The target is a bacterial DUF2200 domain-containing protein: MTKPKIYTIAFGKVYDLLIKKVEKKHRSKEEVDKIIKWMTGYSQSELNDKVEDGTDYETFINEAPNLNPDRTKITGMICGVRVEDMDASIMKEIRYLDKMVDELAKGQVLEKIFRQKL

The starting binder is a nanobody, numbered sequentially along its chain: EVQLLESGGGEVQPGGSLRLSCAASGSDSYVLETSWYRQAPGKQREWVSTIDDDGIINYAESVKGRFTISRDNAKNTLYLQMSSLRAEDTAVYYCAREVLPISSVAGVQLYWGQGTLVTVKP

A model of the two together, with the target as the first chain:
Amino acid sequence: MTKPKIYTIAFGKVYDLLIKKVEKKHRSKEEVDKIIKWMTGYSQSELNDKVEDGTDYETFINEAPNLNPDRTKITGMICGVRVEDMDASIMKEIRYLDKMVDELAKGQVLEKIFRQKL
Amino acid sequence: EVQLLESGGGEVQPGGSLRLSCAASGSDSYVLETSWYRQAPGKQREWVSTIDDDGIINYAESVKGRFTISRDNAKNTLYLQMSSLRAEDTAVYYCAREVLPISSVAGVQLYWGQGTLVTVKP
């Protein structure tokens, strides 16, 4: 049985789209990097390596050094799905990231994206 | 939103050739793969051929050696060159595009054209 296509796409290709999305809204690559590092625990050099070396999205998630437990506070609609209603899965991790980057593109500040109090 | 428009269908004799085109338009997206499918009357839609984002090409066994898929990225157009056509190739041919839309990168989207009819007659 085949796994979702998004799992097998090189993360670097997804990353380029995430950056294009936020730059159209005058937000920055650096802010996207902060979201990814916050969520996954990768260092900047590890992120750069994974973006450039062809690592697929599933492997990118599975090799994350420290998936931030606070990522489970990310809620809301993305792609017609309510993220908090999804079962634990790699797809849910992917949608956490897409949701946070979507909020960045919509003008939200990082503290609110991370669901941090004041 | 991606819109796909097929053209080039028609009637042809057995052993003949046709070239199908599929022009794409619409929103920014990353194209994961682009494909041809076909559906004969009363049958399920079947896969014909695919080009993926790395340029890897695959064909259904029934068309290998007779059909050639290609694309022109500058024209955002997919082609299917069909040769040595047989009665069993009679079908409506659809192009399909699987993309990551920039509006929601987590959501792989599959778009279909309306189809173009190929009829192989005696």

Every structure and outcome described here is a model's prediction, not an experimental measurement.

## Mutant 1: Leu32Tyr, Glu98Arg, Ser103Thr, Val108Thr

When Leu32Tyr in CDR1 and Glu98Arg, Ser103Thr and Val108Thr in CDR3 are introduced into the starting design, predicted binding is weakened. Originally, binder Leu32, Glu98 and Val108 together cover target Lys5, Ile6 and Ile9, while the backbone of binder Ser103 hydrogen-bonds to target Lys21. The mutant cannot be placed reliably, so its contacts are unknown. An arginine beside target Lys5 may be repelled, but any of the mutations could contribute. The starting design stays.

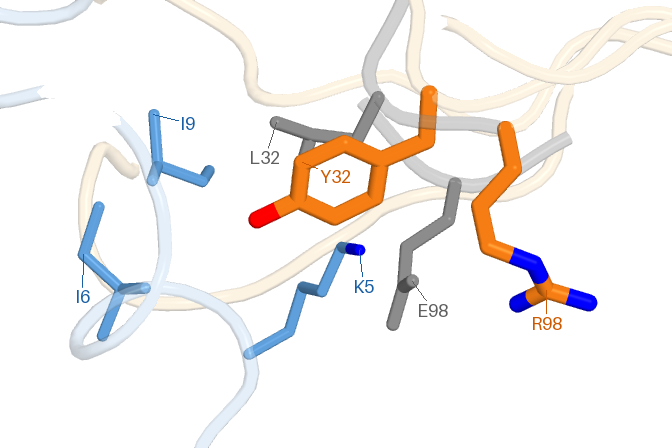
Leu32Tyr and Glu98Arg, with old side chains in gray, new ones in orange, and target Lys5, Ile6 and Ile9 in blue. These views use one predicted model apiece and draw its polar contacts as dashes; only those that persist from model to model count as bonds in the text.

## Mutant 2: Ile102Leu, Ser104Asp

Applied to the starting design, the CDR3 mutations Ile102Leu and Ser104Asp are predicted to be highly beneficial for binding. Binder Leu102 lies against target Lys20, Lys21 and Lys24, as the isoleucine does. Binder Asp104 keeps the serine's contact with target Cys79 but trades a hydrogen bond to target Asp98 for a salt bridge with target Arg95.

That bridge plausibly outweighs the repulsion between the two aspartates, although neither mutation is tested alone. Other contacts shift too, and binder Tyr30 loses its hydrogen bond to target Lys13. This becomes the best design so far.

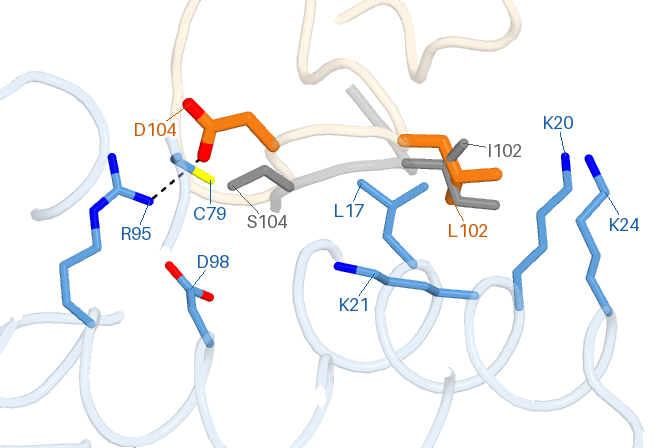
Ile102Leu and Ser104Asp with target Lys20, Lys21, Lys24, Cys79, Arg95 and Asp98.

## Mutant 3: Tyr30Arg, Asp104Asn

For the mutant with Tyr30Arg and Asp104Asn, predicted affinity falls sharply relative to the best design so far. Before the change, binder Tyr30 in CDR1 rests on target Lys13 and Leu17, and binder Asp104 pairs with target Arg95. Neutral asparagine cannot form that salt bridge, which may account for part of the loss. Without a dependable pose or separate tests, the role of Tyr30Arg stays open. The pair is set aside.

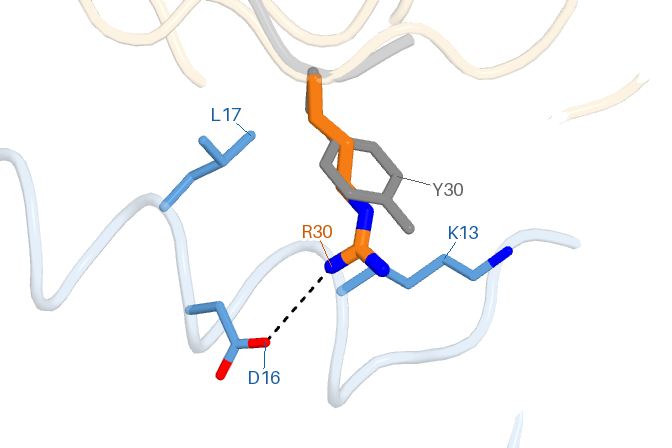
Tyr30Arg with target Lys13, Asp16 and Leu17.

## Mutant 4: Tyr30Glu, Asp53Arg, Leu102Glu, Asp104Arg

Once Tyr30Glu, Asp53Arg, Leu102Glu and Asp104Arg are in place, the binder is expected to bind far more loosely. Binder Asp53 in CDR2 and Asp104 in CDR3 form salt bridges with target Lys13 and Arg95 respectively, so arginines would turn attraction into repulsion. The glutamates also replace side chains that supply nonpolar packing. These are likely costs, though no clear bound arrangement emerges to confirm them, and the mutant is dropped.

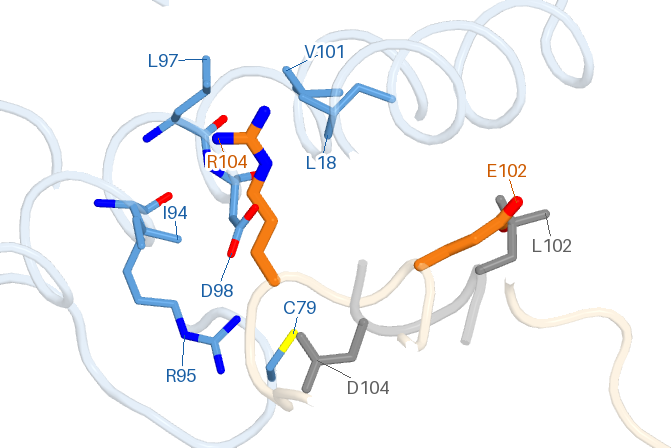
Leu102Glu and Asp104Arg, laid onto the earlier design's pose, with target Leu18, Cys79, Arg95 and Asp98.

## Mutant 5: Tyr30Asn, Leu32Ile

In silico, the affinity of the mutant with Tyr30Asn and Leu32Ile declines steeply relative to the best design so far. In that design, binder Tyr30 covers target Lys13 and Leu17, and binder Leu32 meets target Ile9 in a loop. Asparagine may be too short and polar to replace the ring, and isoleucine branches closer to the backbone than leucine. The mutant's placement is too uncertain to distinguish these possibilities, and neither CDR1 change is kept.

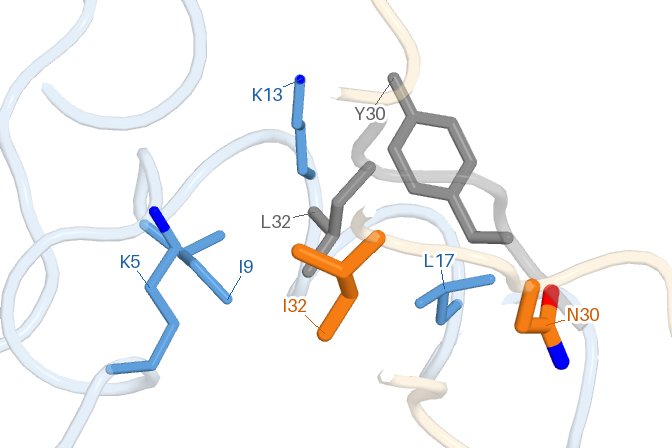
Leu32Ile and Tyr30Asn with target Lys5, Ile9, Lys13 and Leu17.

## Mutant 6: Tyr30Phe

When Tyr30Phe alone is introduced into the best design so far, modelled binding is weakened. The mutation removes only a hydroxyl group, and the ring still sits against target Lys13 and Leu17. Elsewhere, binder Val108 loses contact with target Ile6. The local contacts do not explain the result, though a polar tip may suit the charged surroundings. Tyrosine stays.

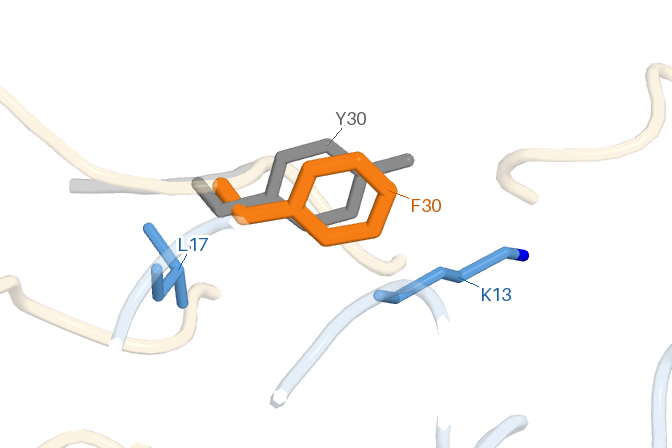
Tyr30Phe with target Lys13 and Leu17.

## Mutant 7: Asp28Glu, Glu33Tyr, Leu100Phe, Val105Thr

Applied together, Asp28Glu, Glu33Tyr, Leu100Phe and Val105Thr are predicted to be highly detrimental to binding. In CDR1 of the best design so far, binder Asp28 forms a salt bridge with target Lys24, while binder Glu33 only grazes target Lys5. In CDR3, binder Leu100 and Val105 cover the hydrophobic target residues Ile9, Leu17 and Leu18. A bulky ring or a polar hydroxyl could fit that patch poorly, but the mutant yields no trustworthy pose to inspect. All four mutations are discarded.

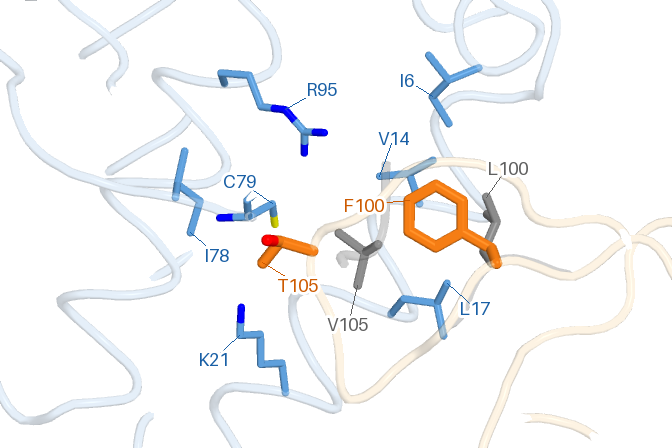
Val105Thr and Leu100Phe, laid onto the earlier design's pose, with target Ile6, Val14, Leu17 and Lys21.

## Mutant 8: Tyr30Lys, Leu32Tyr, Ser103Gly, Asp104Pro

For the mutant carrying Tyr30Lys, Leu32Tyr, Ser103Gly and Asp104Pro, computed affinity falls far below that of the best design so far. The CDR1 mutations replace side chains that touch target Ile9, Lys13 and Leu17. Binder Ser103 makes only glancing contact, but glycine followed by proline could reshape CDR3, and proline cannot keep the salt bridge to target Arg95. The new complex is poorly defined, so the cause remains unresolved. Nothing is carried forward.

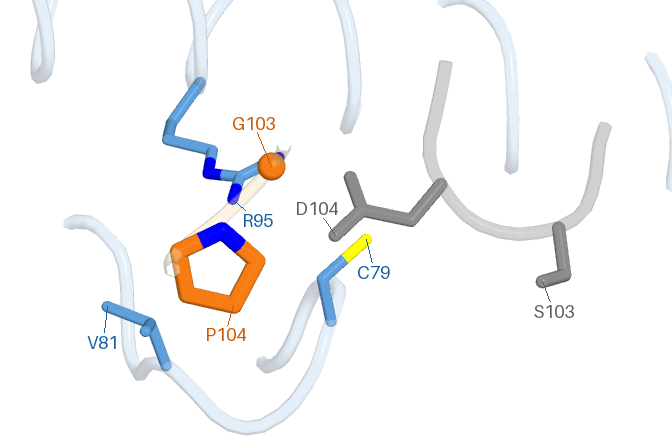
Asp104Pro and Ser103Gly, laid onto the earlier design's pose, with target Cys79, Val81 and Arg95.

## Mutant 9: Ala106Trp

Once Ala106Trp is made in CDR3, the binder is predicted to hold the target much more loosely. Binder Ala106 sits against target Ile6, whereas the tryptophan mutant finds no convincing position. Here the loss belongs to a single mutation. The likely reason is that a large indole ring cannot fit a space suited to a methyl group. Alanine is retained.

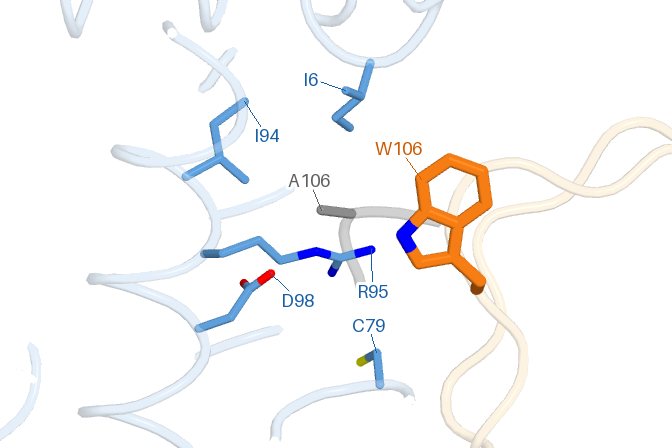
Ala106Trp, laid onto the earlier design's pose, with target Ile6, Cys79, Ile94, Arg95 and Asp98.

## Mutant 10: Leu100Ile, Asp104Asn

In silico, the affinity of the mutant with Leu100Ile and Asp104Asn declines relative to the best design so far. Binder Ile100 keeps the leucine's contacts with target Ile9 and Leu17 and adds target Ile6, while binder Ala106 shifts from target Ile6 to Arg95. Binder Asn104 still touches target Cys79, but offers target Arg95 a hydrogen bond in place of a salt bridge. Losing the charge pair plausibly costs more than the added packing returns, though the two effects are not separated. The mutant is not kept.

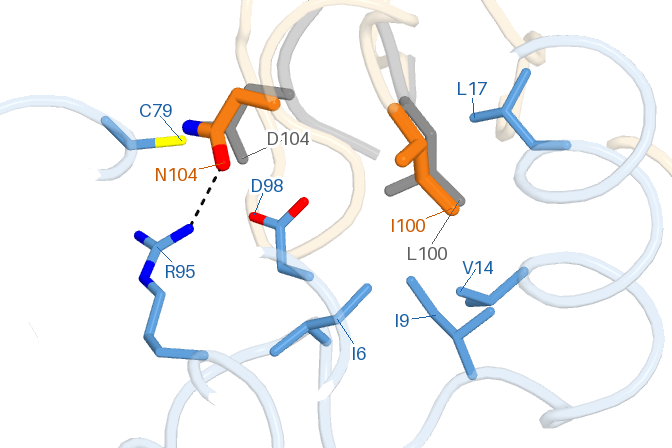
Leu100Ile and Asp104Asn with target Ile6, Ile9, Leu17, Cys79 and Arg95.

## Mutant 11: Val105Pro

When Val105Pro is introduced into CDR3 of the best design so far, predicted binding is improved. Proline lies against target Leu17 and Leu18 just as valine does, and binder Asp53 loses some packing against target Lys13, so the contacts do not explain the gain. Proline restricts the backbone while staying nonpolar, and it may hold the loop in a shape that suits the target helix. This mutant becomes the best design so far.

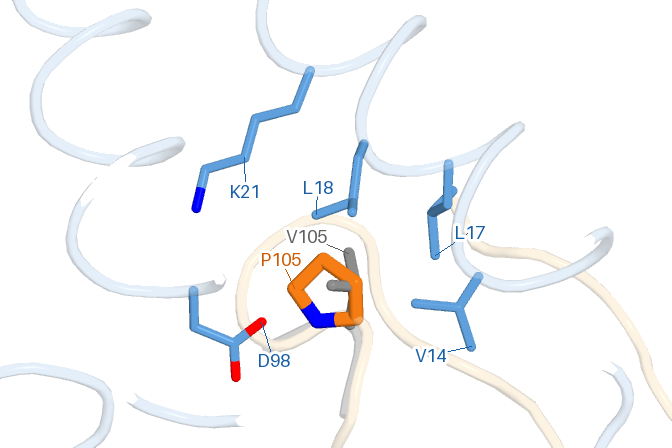
Val105Pro with target Val14, Leu17, Leu18, Lys21 and Asp98.

## Mutant 12: Pro101Ser, Asp104Pro

Applied to this binder, Pro101Ser and Asp104Pro are predicted to be severely detrimental to binding. Binder Pro101 merely brushes target Leu17, but it may help shape CDR3. Replacing binder Asp104 again removes the charge that pairs with target Arg95, and it puts a second rigid residue beside binder Pro105. Either mutation could disturb the loop, and no reliable pose settles the question. Both are dropped.

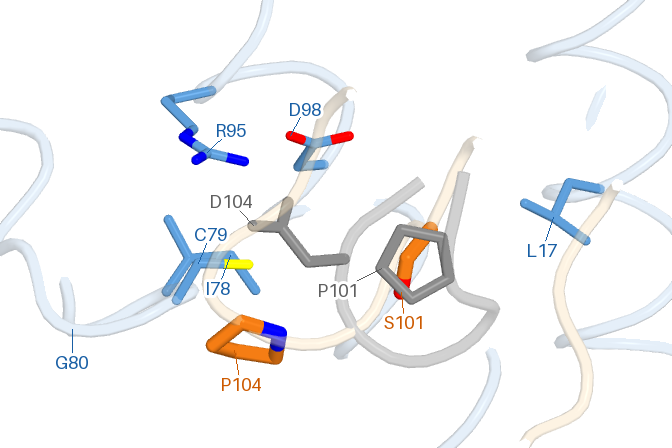
Asp104Pro and Pro101Ser, laid onto the earlier design's pose, with target Leu17, Cys79, Arg95 and Asp98.

## Mutant 13: Glu98Phe, Asp104Val

For the mutant with Glu98Phe and Asp104Val, predicted affinity falls steeply relative to the best design so far. Binder Glu98 and Asp104 form salt bridges with target Lys5 and Arg95, and the mutant loses both and docks differently. Binder Phe98 now lies against target Lys5, Ile6 and Ile9, while binder Val104 scarcely reaches target Lys21 and Asp102. The added hydrophobic contact apparently cannot replace the charge pairs, which may help orient the nanobody. Both acidic residues stay.

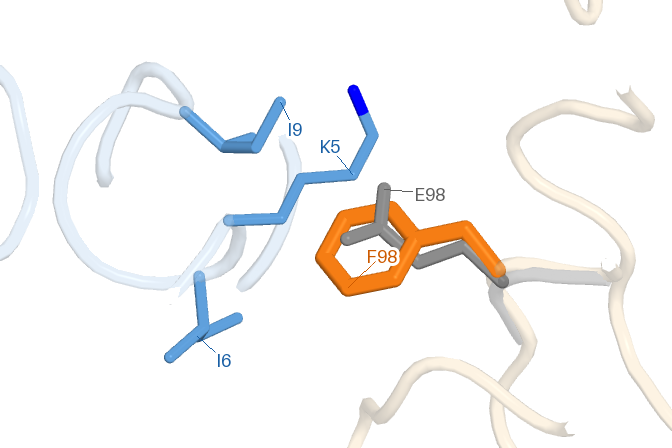
Glu98Phe, with the old binder laid onto the new pose, and target Lys5, Ile6 and Ile9.

## Mutant 14: Glu98Trp, Pro101Ile

With Glu98Trp and Pro101Ile in place, the binder is expected to bind far more loosely. Tryptophan cannot reproduce the salt bridge from binder Glu98 to target Lys5. Isoleucine frees the backbone at binder position 101, where proline has only marginal contact with target Leu17. The mutant's docking is uncertain, so lost charge, added bulk and altered loop shape all remain possible causes. Neither mutation is kept.

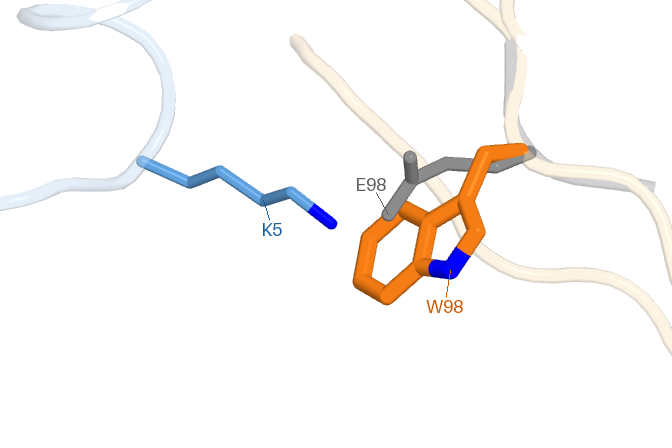
Glu98Trp, laid onto the earlier design's pose, with target Lys5.

## Mutant 15: Leu100Asp, Leu102Ile

In silico, affinity declines greatly when Leu100Asp and Leu102Ile are added to the best design so far. In that design, binder Leu100 touches target Ile9, and binder Leu102 lies along target Leu17, Lys20 and Lys21. Position 102 simply returns to its starting residue, so suspicion falls more on the aspartate, which would bring a charge onto a hydrophobic surface. That remains an inference, since the mutant has no well-defined pose. Both leucines stay.

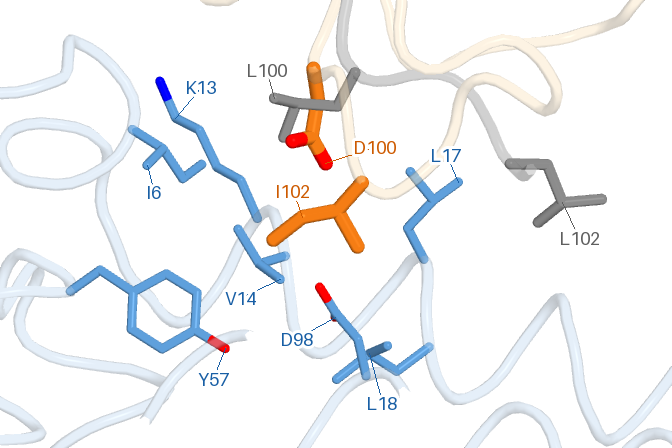
Leu102Ile and Leu100Asp, laid onto the earlier design's pose, with target Ile6, Lys13, Val14, Leu17 and Leu18.

## Mutant 16: Tyr30Arg, Asp54Glu, Leu100Ile, Gly107Glu

When Tyr30Arg, Asp54Glu, Leu100Ile and Gly107Glu are introduced into the best design so far, predicted binding is improved. Binder Arg30 preserves the tyrosine's packing against target Lys13 and Leu17 and adds a salt bridge to target Asp16. Binder Glu107 replaces a glycine that has no lasting contact and gives target Arg95 a second acidic partner. Binder Ile100 meets target Ile6 and Leu17 instead of Ile9, while position 54 in CDR2 engages the target steadily with neither side chain. Binder Ala106 also shifts from target Ile6 to Arg95, binder Val108 gains target Ile9, and binder Pro105 leaves target Leu17.

The new salt bridges are a plausible source of the gain, but no mutation is isolated. Tyr30Arg and Leu100Ile each appear earlier in a losing pair with Asp104Asn, which shows that a poor combination need not rule out its members. All four mutations are carried forward.

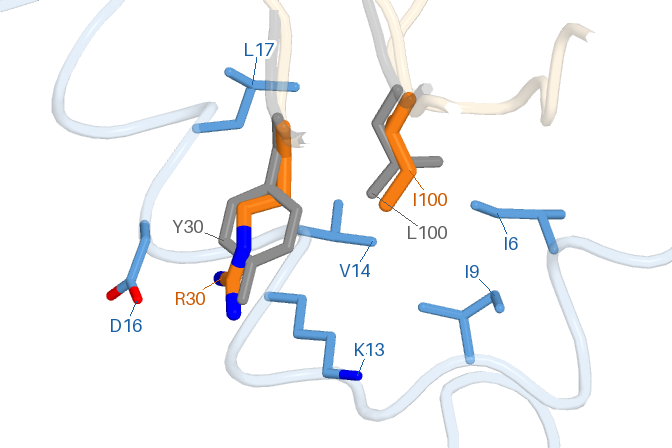
Leu100Ile and Tyr30Arg with target Ile6, Ile9, Lys13, Asp16 and Leu17.

## Mutant 17: Val108Leu

Applied to this binder, Val108Leu in CDR3 is predicted to be detrimental to binding. Leucine touches target Lys5, Ile6 and Ile9, as valine does. However, binder Ile100 loses contact with target Ile6, and binder Ala106 with target Arg95. The longer side chain may nudge the rest of the loop away without gaining a partner of its own. Valine is retained.

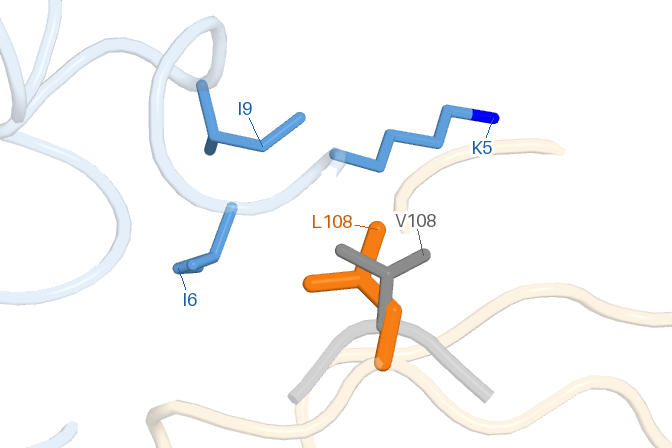
Val108Leu with target Lys5, Ile6 and Ile9.

## What the predictions favor

The best design overall is mutant 16: EVQLLESGGGEVQPGGSLRLSCAASGSDSRVLETSWYRQAPGKQREWVSTIDDEGIINYAESVKGRFTISRDNAKNTLYLQMSSLRAEDTAVYYCAREVIPLSDPAEVQLYWGQGTLVTVKP

It carries Tyr30Arg, Asp54Glu, Leu100Ile, Ile102Leu, Ser104Asp, Val105Pro and Gly107Glu. It is predicted to bind far better than the starting nanobody, with moderate confidence in the modelled interface.

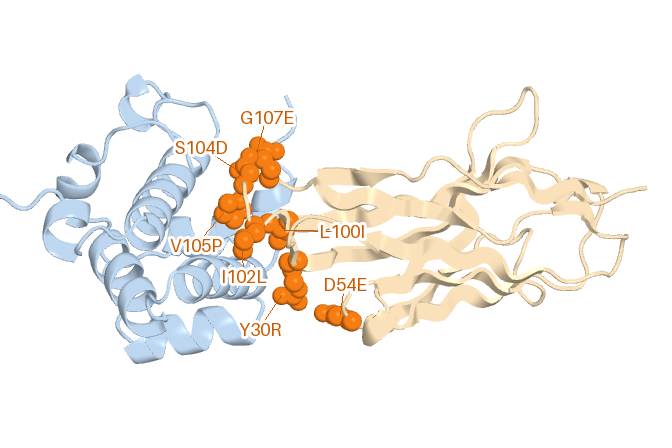
The whole final complex, with the target in pale blue, the binder in pale orange, and side chains that differ from the start as orange spheres.

The predictions favor a binder that covers the target's hydrophobic patch with modestly sized nonpolar side chains. Binder Leu32, Ile100, Leu102, Pro105 and Val108 do this over target Ile6, Ile9, Leu17 and Leu18. Single mutations support proline over valine at binder position 105, alanine over tryptophan at 106, and valine over leucine at 108.

Around that patch, they favor complementary charges. Binder Asp28 pairs with target Lys20 and Lys24, binder Asp53 with target Lys13, binder Glu98 with target Lys5, and binder Asp104 and Glu107 with target Arg95. Binder position 30 appears suited to a long side chain with a polar tip, such as an arginine that reaches target Asp16.

The changes to avoid are extra bulk at binder positions 106 and 108 and, on the less direct evidence of combined mutations, removing the acid at 98 or 104, placing a charge at 100, or replacing Leu32 or Pro101.